Side-chain substitutions in a nanobody designed against a bacterial DUF503 protein

The nanobody covered a largely helical surface of a bacterial DUF503 domain-containing protein, where acidic and basic side chains lay among small and hydrophobic ones. All structures and binding outcomes described here were computational predictions, not measurements.

Target: MFIYCLEIHLALPCFSLKEKRGIVKSITGRARNRFNVSCAEVARQDNPRVAVLGFVTISPDKGLARTALERVEDWIYEEWPDVEITGEDISLV

Starting nanobody: QVQLVESGGGPVEAGGSLRLSCAASGRTNLIKTMAWFRQAPGKEREFLSVLAWSDGSTSIADSVKGRFTMSRDPAKITVYLQMNGLKPEDTAVYYCAAGRSTDDDDLDNPNEYADWGQGTQVTVSS

In silico complex, binder last:
């Protein structure tokens, strides 16, 4: 049994926490529908310009778990072009 | 995303040689490994070779050791598979794959690779 976590750091085109919450909810809500992941905003909640999101998945296969999270990152990159990915880390839990 | 395009396949006589190429484009900074696989009709995808992008070191499957060699051109972000002494058993679609992990475990497993080319056909006639 393998559990992997993606921690992804985003720079947002937001001026308010209300705008940020809308983008974060869209990313995390759509991710739960499209991928087999649990996810949330995990840090920097009080800064409208940045978000730190966490995504986890479980698989009996290490490669499938890790590549699923790599596909989540690719999906964010493609679907939110005005959001910049400033850092990412995928690790075994 | 990383895009991979294979080329250099085709018909060849037994005992002949081919050199396959795989050019990477897109978010190539994500690439840590590049690998060659093949799939013969009615068979599962078979690992052939992997190259670590950091130093260009390679590992090759025992089944093709001595006949196949992997290399790269880092300026073109391209890997090659040199295939010598080809046999009818080498007839397959040859695939290039790119991995984003530095973990050396299970690099012969297709599940370790998120990015794949479309494949290039190699046909070896007797």
């Amino acid at each position: 049994m393998f559990i992997y976590c993606l921690e992804i750091h985003l720079a947002l085109p937001c001026f308010s926490l209300k705008e940020k919450r809308g983008i974060v909810k869209s990313i995390t809500g759509r991710a739960r529908n499209r991928f087999n992941v649990s996810c949330a905003e995990v840090a920097r909640q009080d800064n409208p310009r940045v978000a730190v999101l966490g995504f986890v998945t479980i698989s009996p296969d290490k490669g499938l778990a890790r590549t699923a999270l790599e596909r989540v990152e690719d999906w964010i990159y493609e679907e939110w072009p005005d959001v910049e990915i400033t850092g990412e880390d995928i690790s075994l839990v | 995303q990383v895009q991979l395009v294979e080329s250099g396949g085709g018909p060849v006589e037994a005992g002949g040689s081919l050199r396959l190429s795989c050019a990477a484009s897109g978010r190539t900074n994500l690439i840590k490994t590049m690998a060659w696989f093949r799939q013969a009709p009615g068979k599962e995808r078979e690992f052939l070779s992997v190259l670590a992008w950091s130093d260009g070191s390679t590992s090759i499957a025992d089944s093709v050791k001595g006949r196949f060699t992997m290399s790269r051109d880092p300026a073109k972000i391209t890997v090659y598979l040199q295939m010598n002494g080809l046999k009818p058993e080498d007839t397959a679609v040859y695939y290039c794959a790119a991995g984003r992990s530095t973990d050396d475990d299970d690099l012969d497993n297709p599940n370790e690779y998120a990015d794949w080319g479309q494949g290039t056909q190699v046909t070896v006639s007797s």

Residues were numbered sequentially along each chain, without an antibody numbering scheme. Each mutant was made from and compared with the baseline, the best design up to that point.

1. The first mutant changed Leu30 to Tyr in CDR1, and Asn109 to Gln and Asn111 to Gly in CDR3. Leu30 had grazed target Glu88 and Asn109 target Asp61, while Asn111 had hydrogen-bonded to Asp61 and rested against target Gly63 and Leu64. The mutant ranked far worse and could not be placed reliably. Losing the well-connected Asn111 side chain was a plausible cause, though not an isolated one.

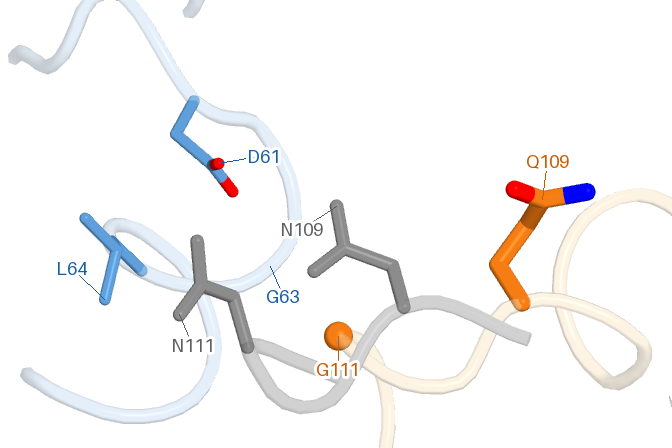
Asn111 to Gly and Asn109 to Gln near target Asp61, Gly63 and Leu64, with old side chains gray, new ones orange and target residues blue. Each close-up shows one of several predicted models, with close polar atoms joined by dashes; the text goes by what most predictions agree on, which may be fewer bonds.

2. Leu30 was changed to Ala, and Glu112 in CDR3 to Asp. Glu112 had formed a salt bridge with target Arg66 and a hydrogen bond to the target's Gly63 backbone, but lay near the like-charged target Asp61. The modelled interaction got weaker. Asp112 kept the bridge, but its hydrogen bond moved to Arg66, Ala30 made no stable contact, and binder Arg27 left target Tyr77. The shorter acid may have shifted the fit.

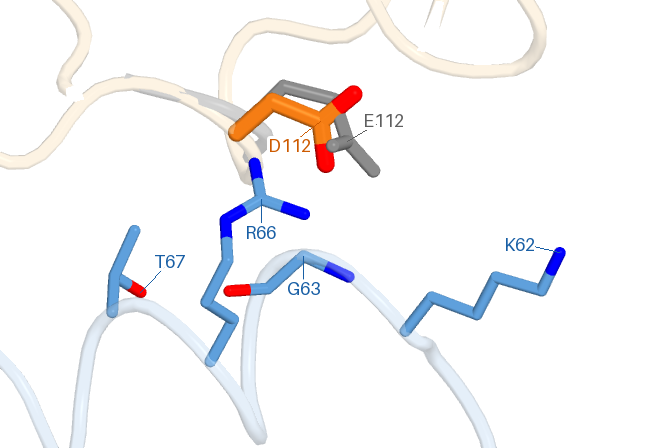
Glu112 to Asp beside target Gly63 and Arg66.

3. Asn29, a CDR1 residue without lasting target contact, was changed to Ser. The ranking was essentially unchanged. Serine also stayed clear of the target, which probably explained the tolerance.

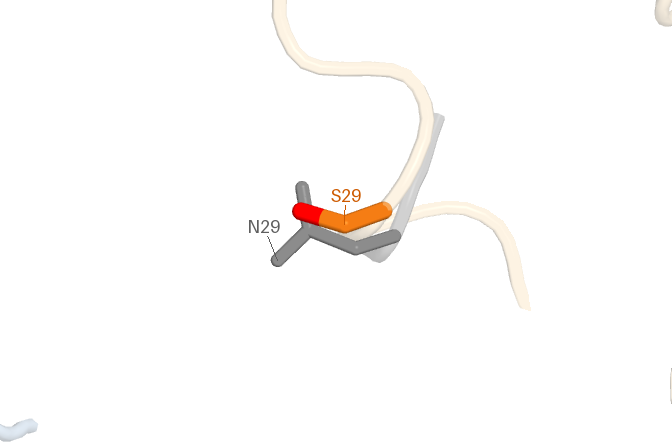
Asn29 to Ser, with no target residue close enough to draw.

4. Three CDR3 substitutions were combined: Ser101 to Glu, Asp105 to Gln and Glu112 to Tyr. Ser101 and Glu112 had contacted target Arg66, and Asp105 had paired with target Lys62. This mutant was inferior by the score. Glu101 still lay against Arg66, Tyr112 met target Lys62 and Gly63, and binder Asn111 gained a backbone hydrogen bond to target Thr67. However, binder positions 103, 105 and 112 all lost their salt bridges, which perhaps outweighed the gains.

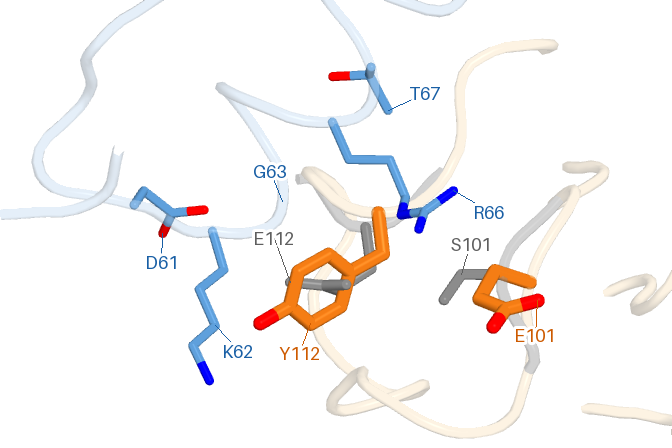
Glu112 to Tyr and Ser101 to Glu near target Lys62, Gly63 and Arg66.

5. In CDR3, Asn111 was changed to Tyr, Tyr113 to Ser and Ala114 to Gly. Asn111 had bonded to target Asp61, Tyr113 had brushed target Thr67 and Arg71, and Ala114 had rested on Thr67. Predicted binding was much worse, with no dependable pose. A bulky ring may not have fitted at 111, or the smaller residues may have loosened the loop.

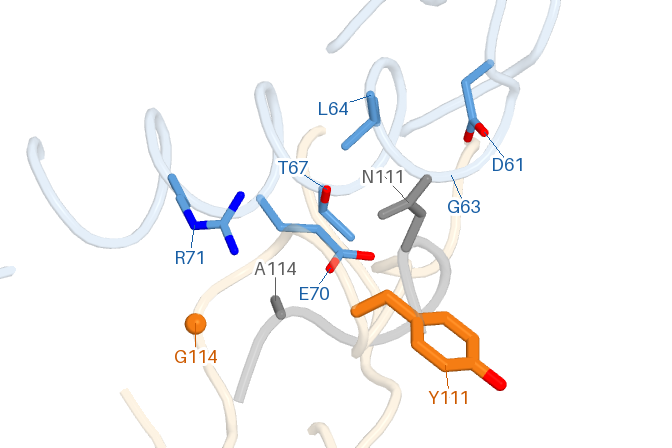
Asn111 to Tyr and Ala114 to Gly, overlaid on the baseline pose near target Asp61, Leu64 and Thr67.

6. Ser101, which lay against target Arg66, was changed to Ile. The mutant ranked about level with the baseline and was not retained. Isoleucine kept that contact, and binder Arg100 gained a salt bridge with target Glu70. The position apparently had room for hydrophobic bulk without rewarding it.

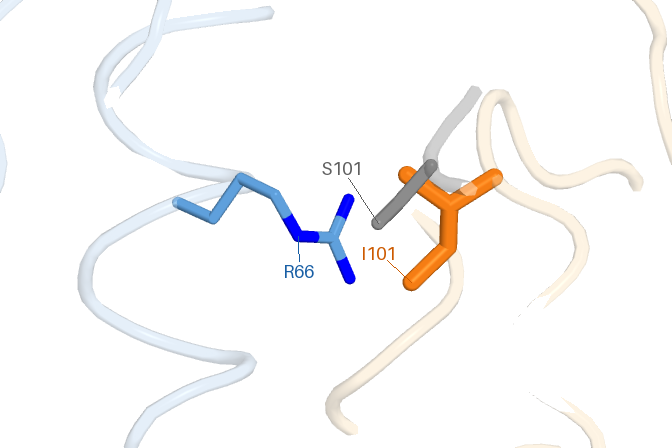
Ser101 to Ile beside target Arg66.

7. Arg100 in CDR3 was changed to Gly. It had lain along target Glu70 and formed a salt bridge with target Asp74. The mutant was predicted to bind far more weakly, and its position on the target was uncertain. This single substitution suggested that the long, positive side chain anchored the loop to the helix's acidic face, although glycine's flexibility may also have hurt.

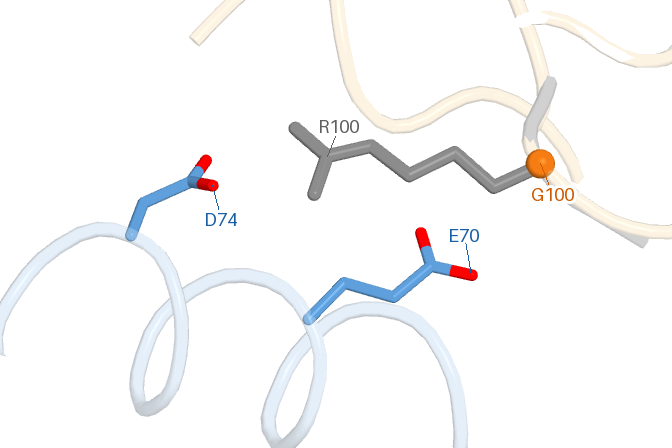
Arg100 to Gly, overlaid on the baseline pose beside target Glu70 and Asp74.

8. Arg27 in CDR1 was changed to Asn, Arg100 to Lys and Asp103 in CDR3 to Glu. These residues had formed salt bridges with target Glu73, Asp74 and Lys62, respectively, and Arg27 had also leaned on target Tyr77. The result was greatly inferior by the score, and no convincing complex emerged. Position 27 lost its charge, while the others kept theirs but changed reach; any of these could have disrupted the pairing.

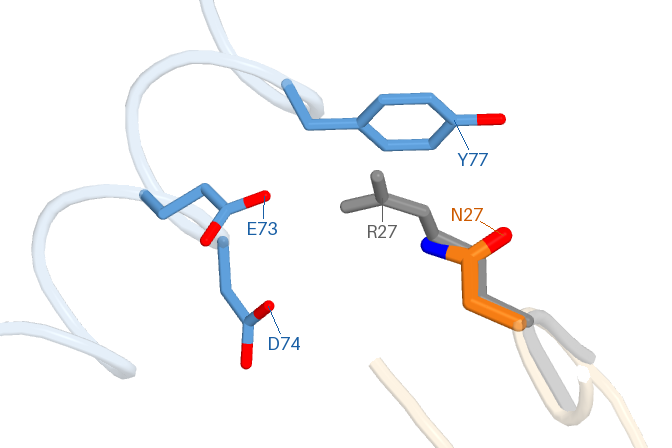
Arg27 to Asn, overlaid on the baseline pose near target Glu73, Asp74 and Tyr77.

9. Glu112, which bonded to target Gly63 and Arg66 while lying near target Asp61, was changed to Met. The modelled interaction got stronger, and this mutant became the baseline. Met112 settled against Gly63, binder Asn109 gained a hydrogen bond to Asp61, and binder Asn111 a backbone hydrogen bond to target Thr67. Relieving charge repulsion with a flexible, nonpolar chain was probably worth more than the lost salt bridge.

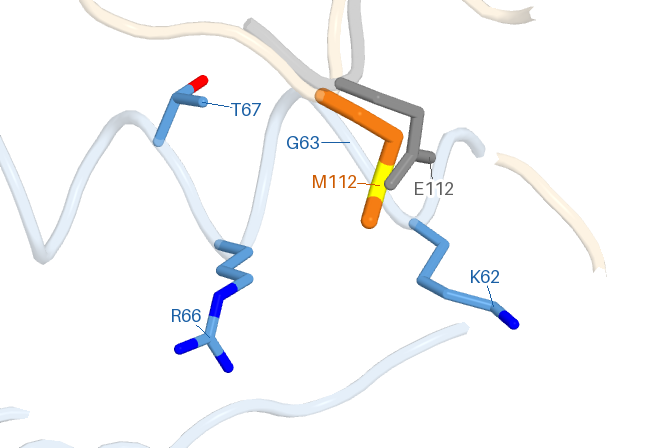
Glu112 to Met beside target Gly63 and Arg66.

10. Tyr113 to Lys was combined with Ala114 to Lys. Both original residues had touched target Thr67, the tyrosine only lightly, as it had target Arg71. The mutant ranked far worse and had no trustworthy pose. Positive charges near Arg71 may have been repelled, or the loop may have needed its tyrosine.

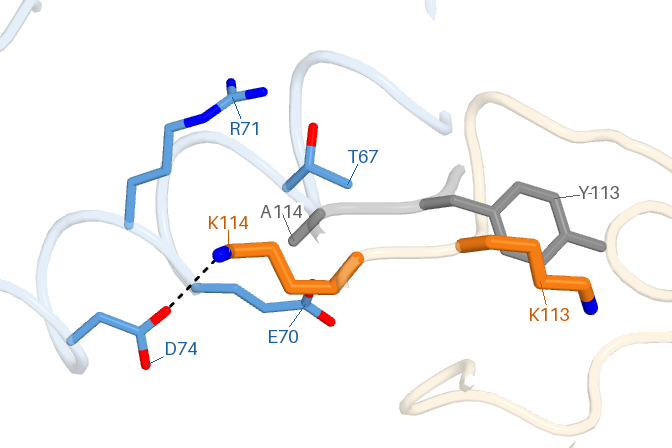
Ala114 to Lys and Tyr113 to Lys near target Thr67, Glu70 and Arg71.

11. Ala52 to Ile and Asp55 to Ser, at CDR2 positions without persistent target contact, accompanied Ala114 to Leu, where alanine had rested on target Thr67. The mutant was predicted to bind more tightly, and all three substitutions were carried forward. Leu114 spread across target Thr67, Glu70 and Arg71, although binder Asp103 lost its bridge to target Lys62. The CDR2 residues remained uninvolved, so fuller packing by leucine was the likeliest, but unproven, explanation.

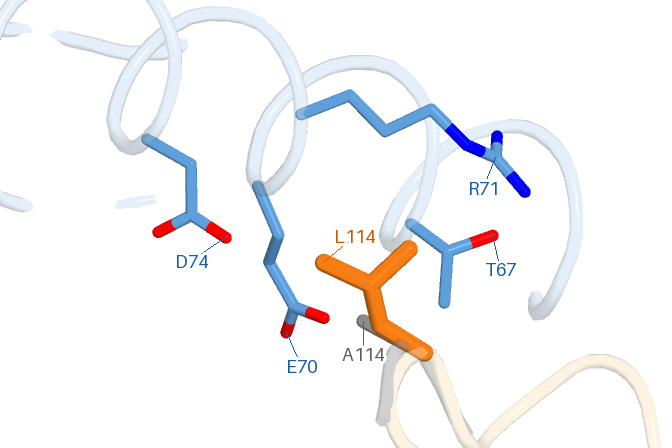
Ala114 to Leu beside target Thr67, Glu70 and Arg71.

12. Ser101, still against target Arg66, was changed to Arg. The mutant ranked worse. Arg101 reached target Ile90 and paired with target Glu88, and binder Asp103 paired with Arg66. The new arginine also brought its positive charge close to Arg66, and that repulsion may have outweighed the added contacts.

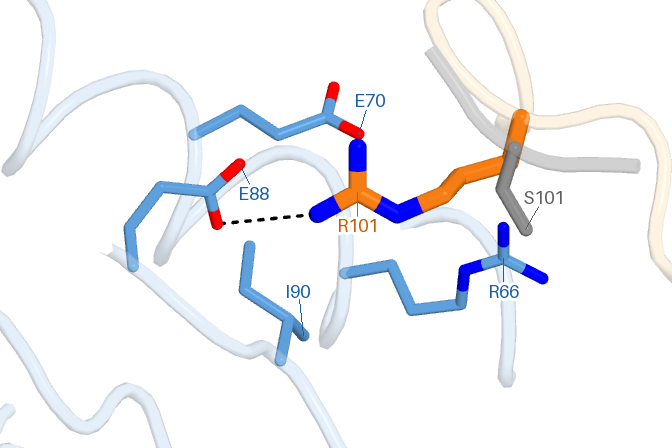
Ser101 to Arg among target Arg66, Glu88 and Ile90.

13. In CDR3, Thr102 was changed to Asp and Asp106 to Glu. Thr102 had made no lasting target contact, and Asp106 had only just reached target Lys62. The pair proved superior by the score and entered the baseline. Glu106 lay against Lys62, while Asp102 stayed off the target. The longer acid may have suited the lysine better, although an indirect effect of Asp102 remained possible.

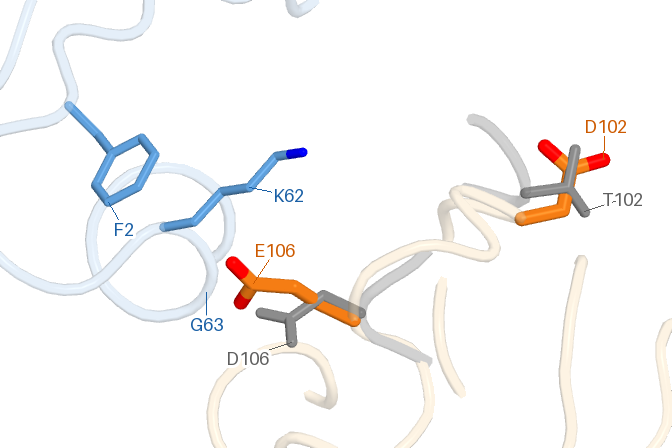
Asp106 to Glu and Thr102 to Asp, with target Phe2, Lys62 and Gly63.

14. Met112, which rested on target Gly63, was changed to His. Predicted binding became weaker. Histidine only skimmed target Gly63 and Thr67, suggesting that removing the negative charge was not everything: a rigid, polar ring seemed to fit less closely than methionine.

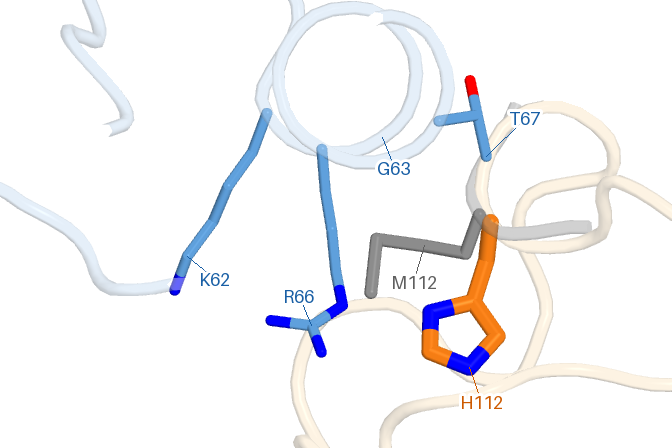
Met112 to His near target Gly63 and Thr67.

15. Arg27 was changed to Trp and Leu30 to Ile. In this baseline, Arg27 paired with target Asp74 and leaned on target Tyr77, while Leu30 grazed Asp74. The modelled interaction got much weaker. Trp27 touched target Tyr77 and Ile85, Ile30 made no stable contact, and binder Asn109 lost its bond to target Asp61. Despite new bridges from binder Arg100 to target Glu73 and binder Asp105 to target Lys62, aromatic packing seemed a poor replacement for the charge at 27.

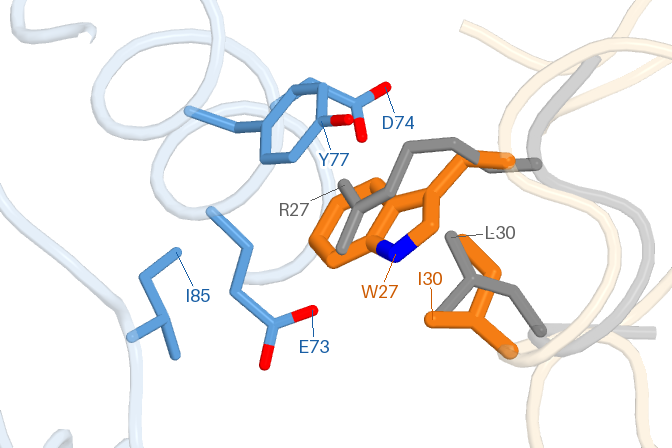
Arg27 to Trp and Leu30 to Ile near target Asp74, Tyr77 and Ile85.

16. Arg27 to Trp was paired with Arg100 to Gln. Both arginines had formed salt bridges with target Asp74. The mutant was predicted to bind far worse and could not be positioned with confidence. Neither replacement carried a charge, which probably left the target's acidic patch without partners.

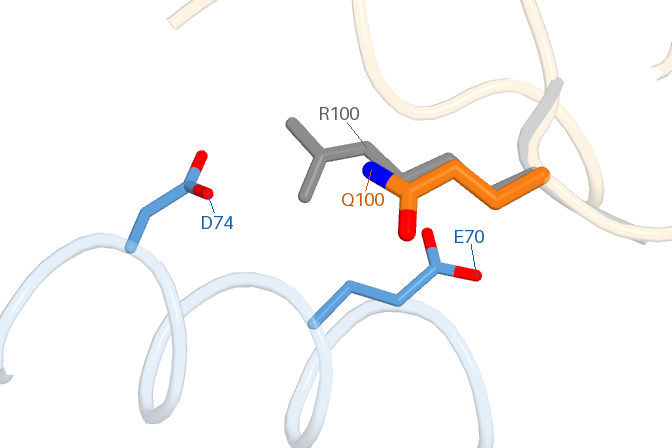
Arg100 to Gln, overlaid on the baseline pose beside target Glu70 and Asp74.

17. Ser101 was changed to Gly and Asn109 to Ile. The serine had contacted target Arg66, and the asparagine had hydrogen-bonded to target Asp61. The mutant was inferior by the score. Gly101 scarcely reached Arg66, Ile109 made no stable contact, and binder Asn111 no longer lay against Asp61. Binder Asp105 and Met112 gained contacts with target Lys62, but these apparently did not compensate.

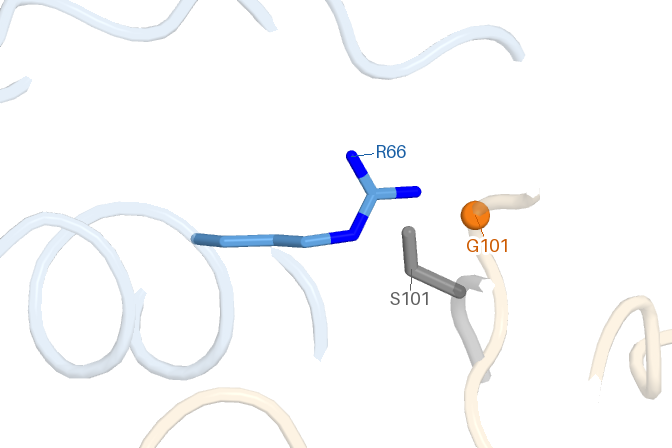
Ser101 to Gly beside target Arg66.

The best design was mutant 13, which carried Ala52 to Ile, Asp55 to Ser, Thr102 to Asp, Asp106 to Glu, Glu112 to Met and Ala114 to Leu. It ranked far better than the starting nanobody, with moderate confidence in its predicted interface.

Final nanobody: QVQLVESGGGPVEAGGSLRLSCAASGRTNLIKTMAWFRQAPGKEREFLSVLIWSSGSTSIADSVKGRFTMSRDPAKITVYLQMNGLKPEDTAVYYCAAGRSDDDDELDNPNMYLDWGQGTQVTVSS

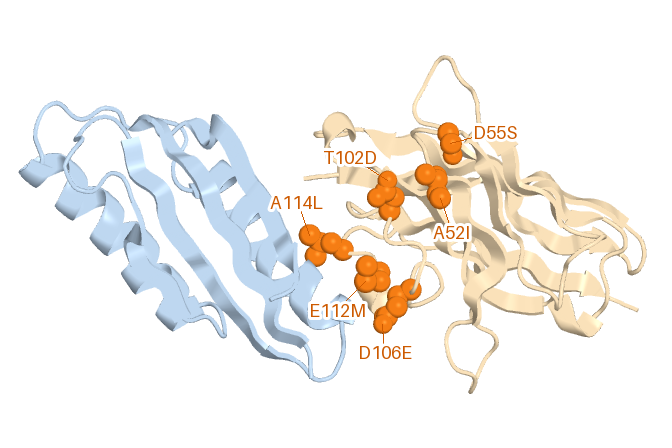
The final complex, with the target pale blue, the binder pale orange and side chains differing from the start as orange spheres.

Overall, the predictions favored a binder that met this surface mainly through CDR3. The target's acidic Glu70 and Asp74 called for arginine at binder position 100, supported by Arg27 against target Asp74 and Tyr77. Target Lys62 suited acids at 103 and 106, and target Asp61 suited hydrogen-bonding asparagines at 109 and 111. Between these polar patches, flexible nonpolar side chains were preferred: methionine at 112 over target Gly63, and leucine at 114 across target Thr67, Glu70 and Arg71. Single substitutions supported the choices at 100 and 112, while the others rested on contacts and combined changes. The predictions argued against removing either arginine, placing an acid or histidine at 112, or putting a positive charge at 101 beside target Arg66.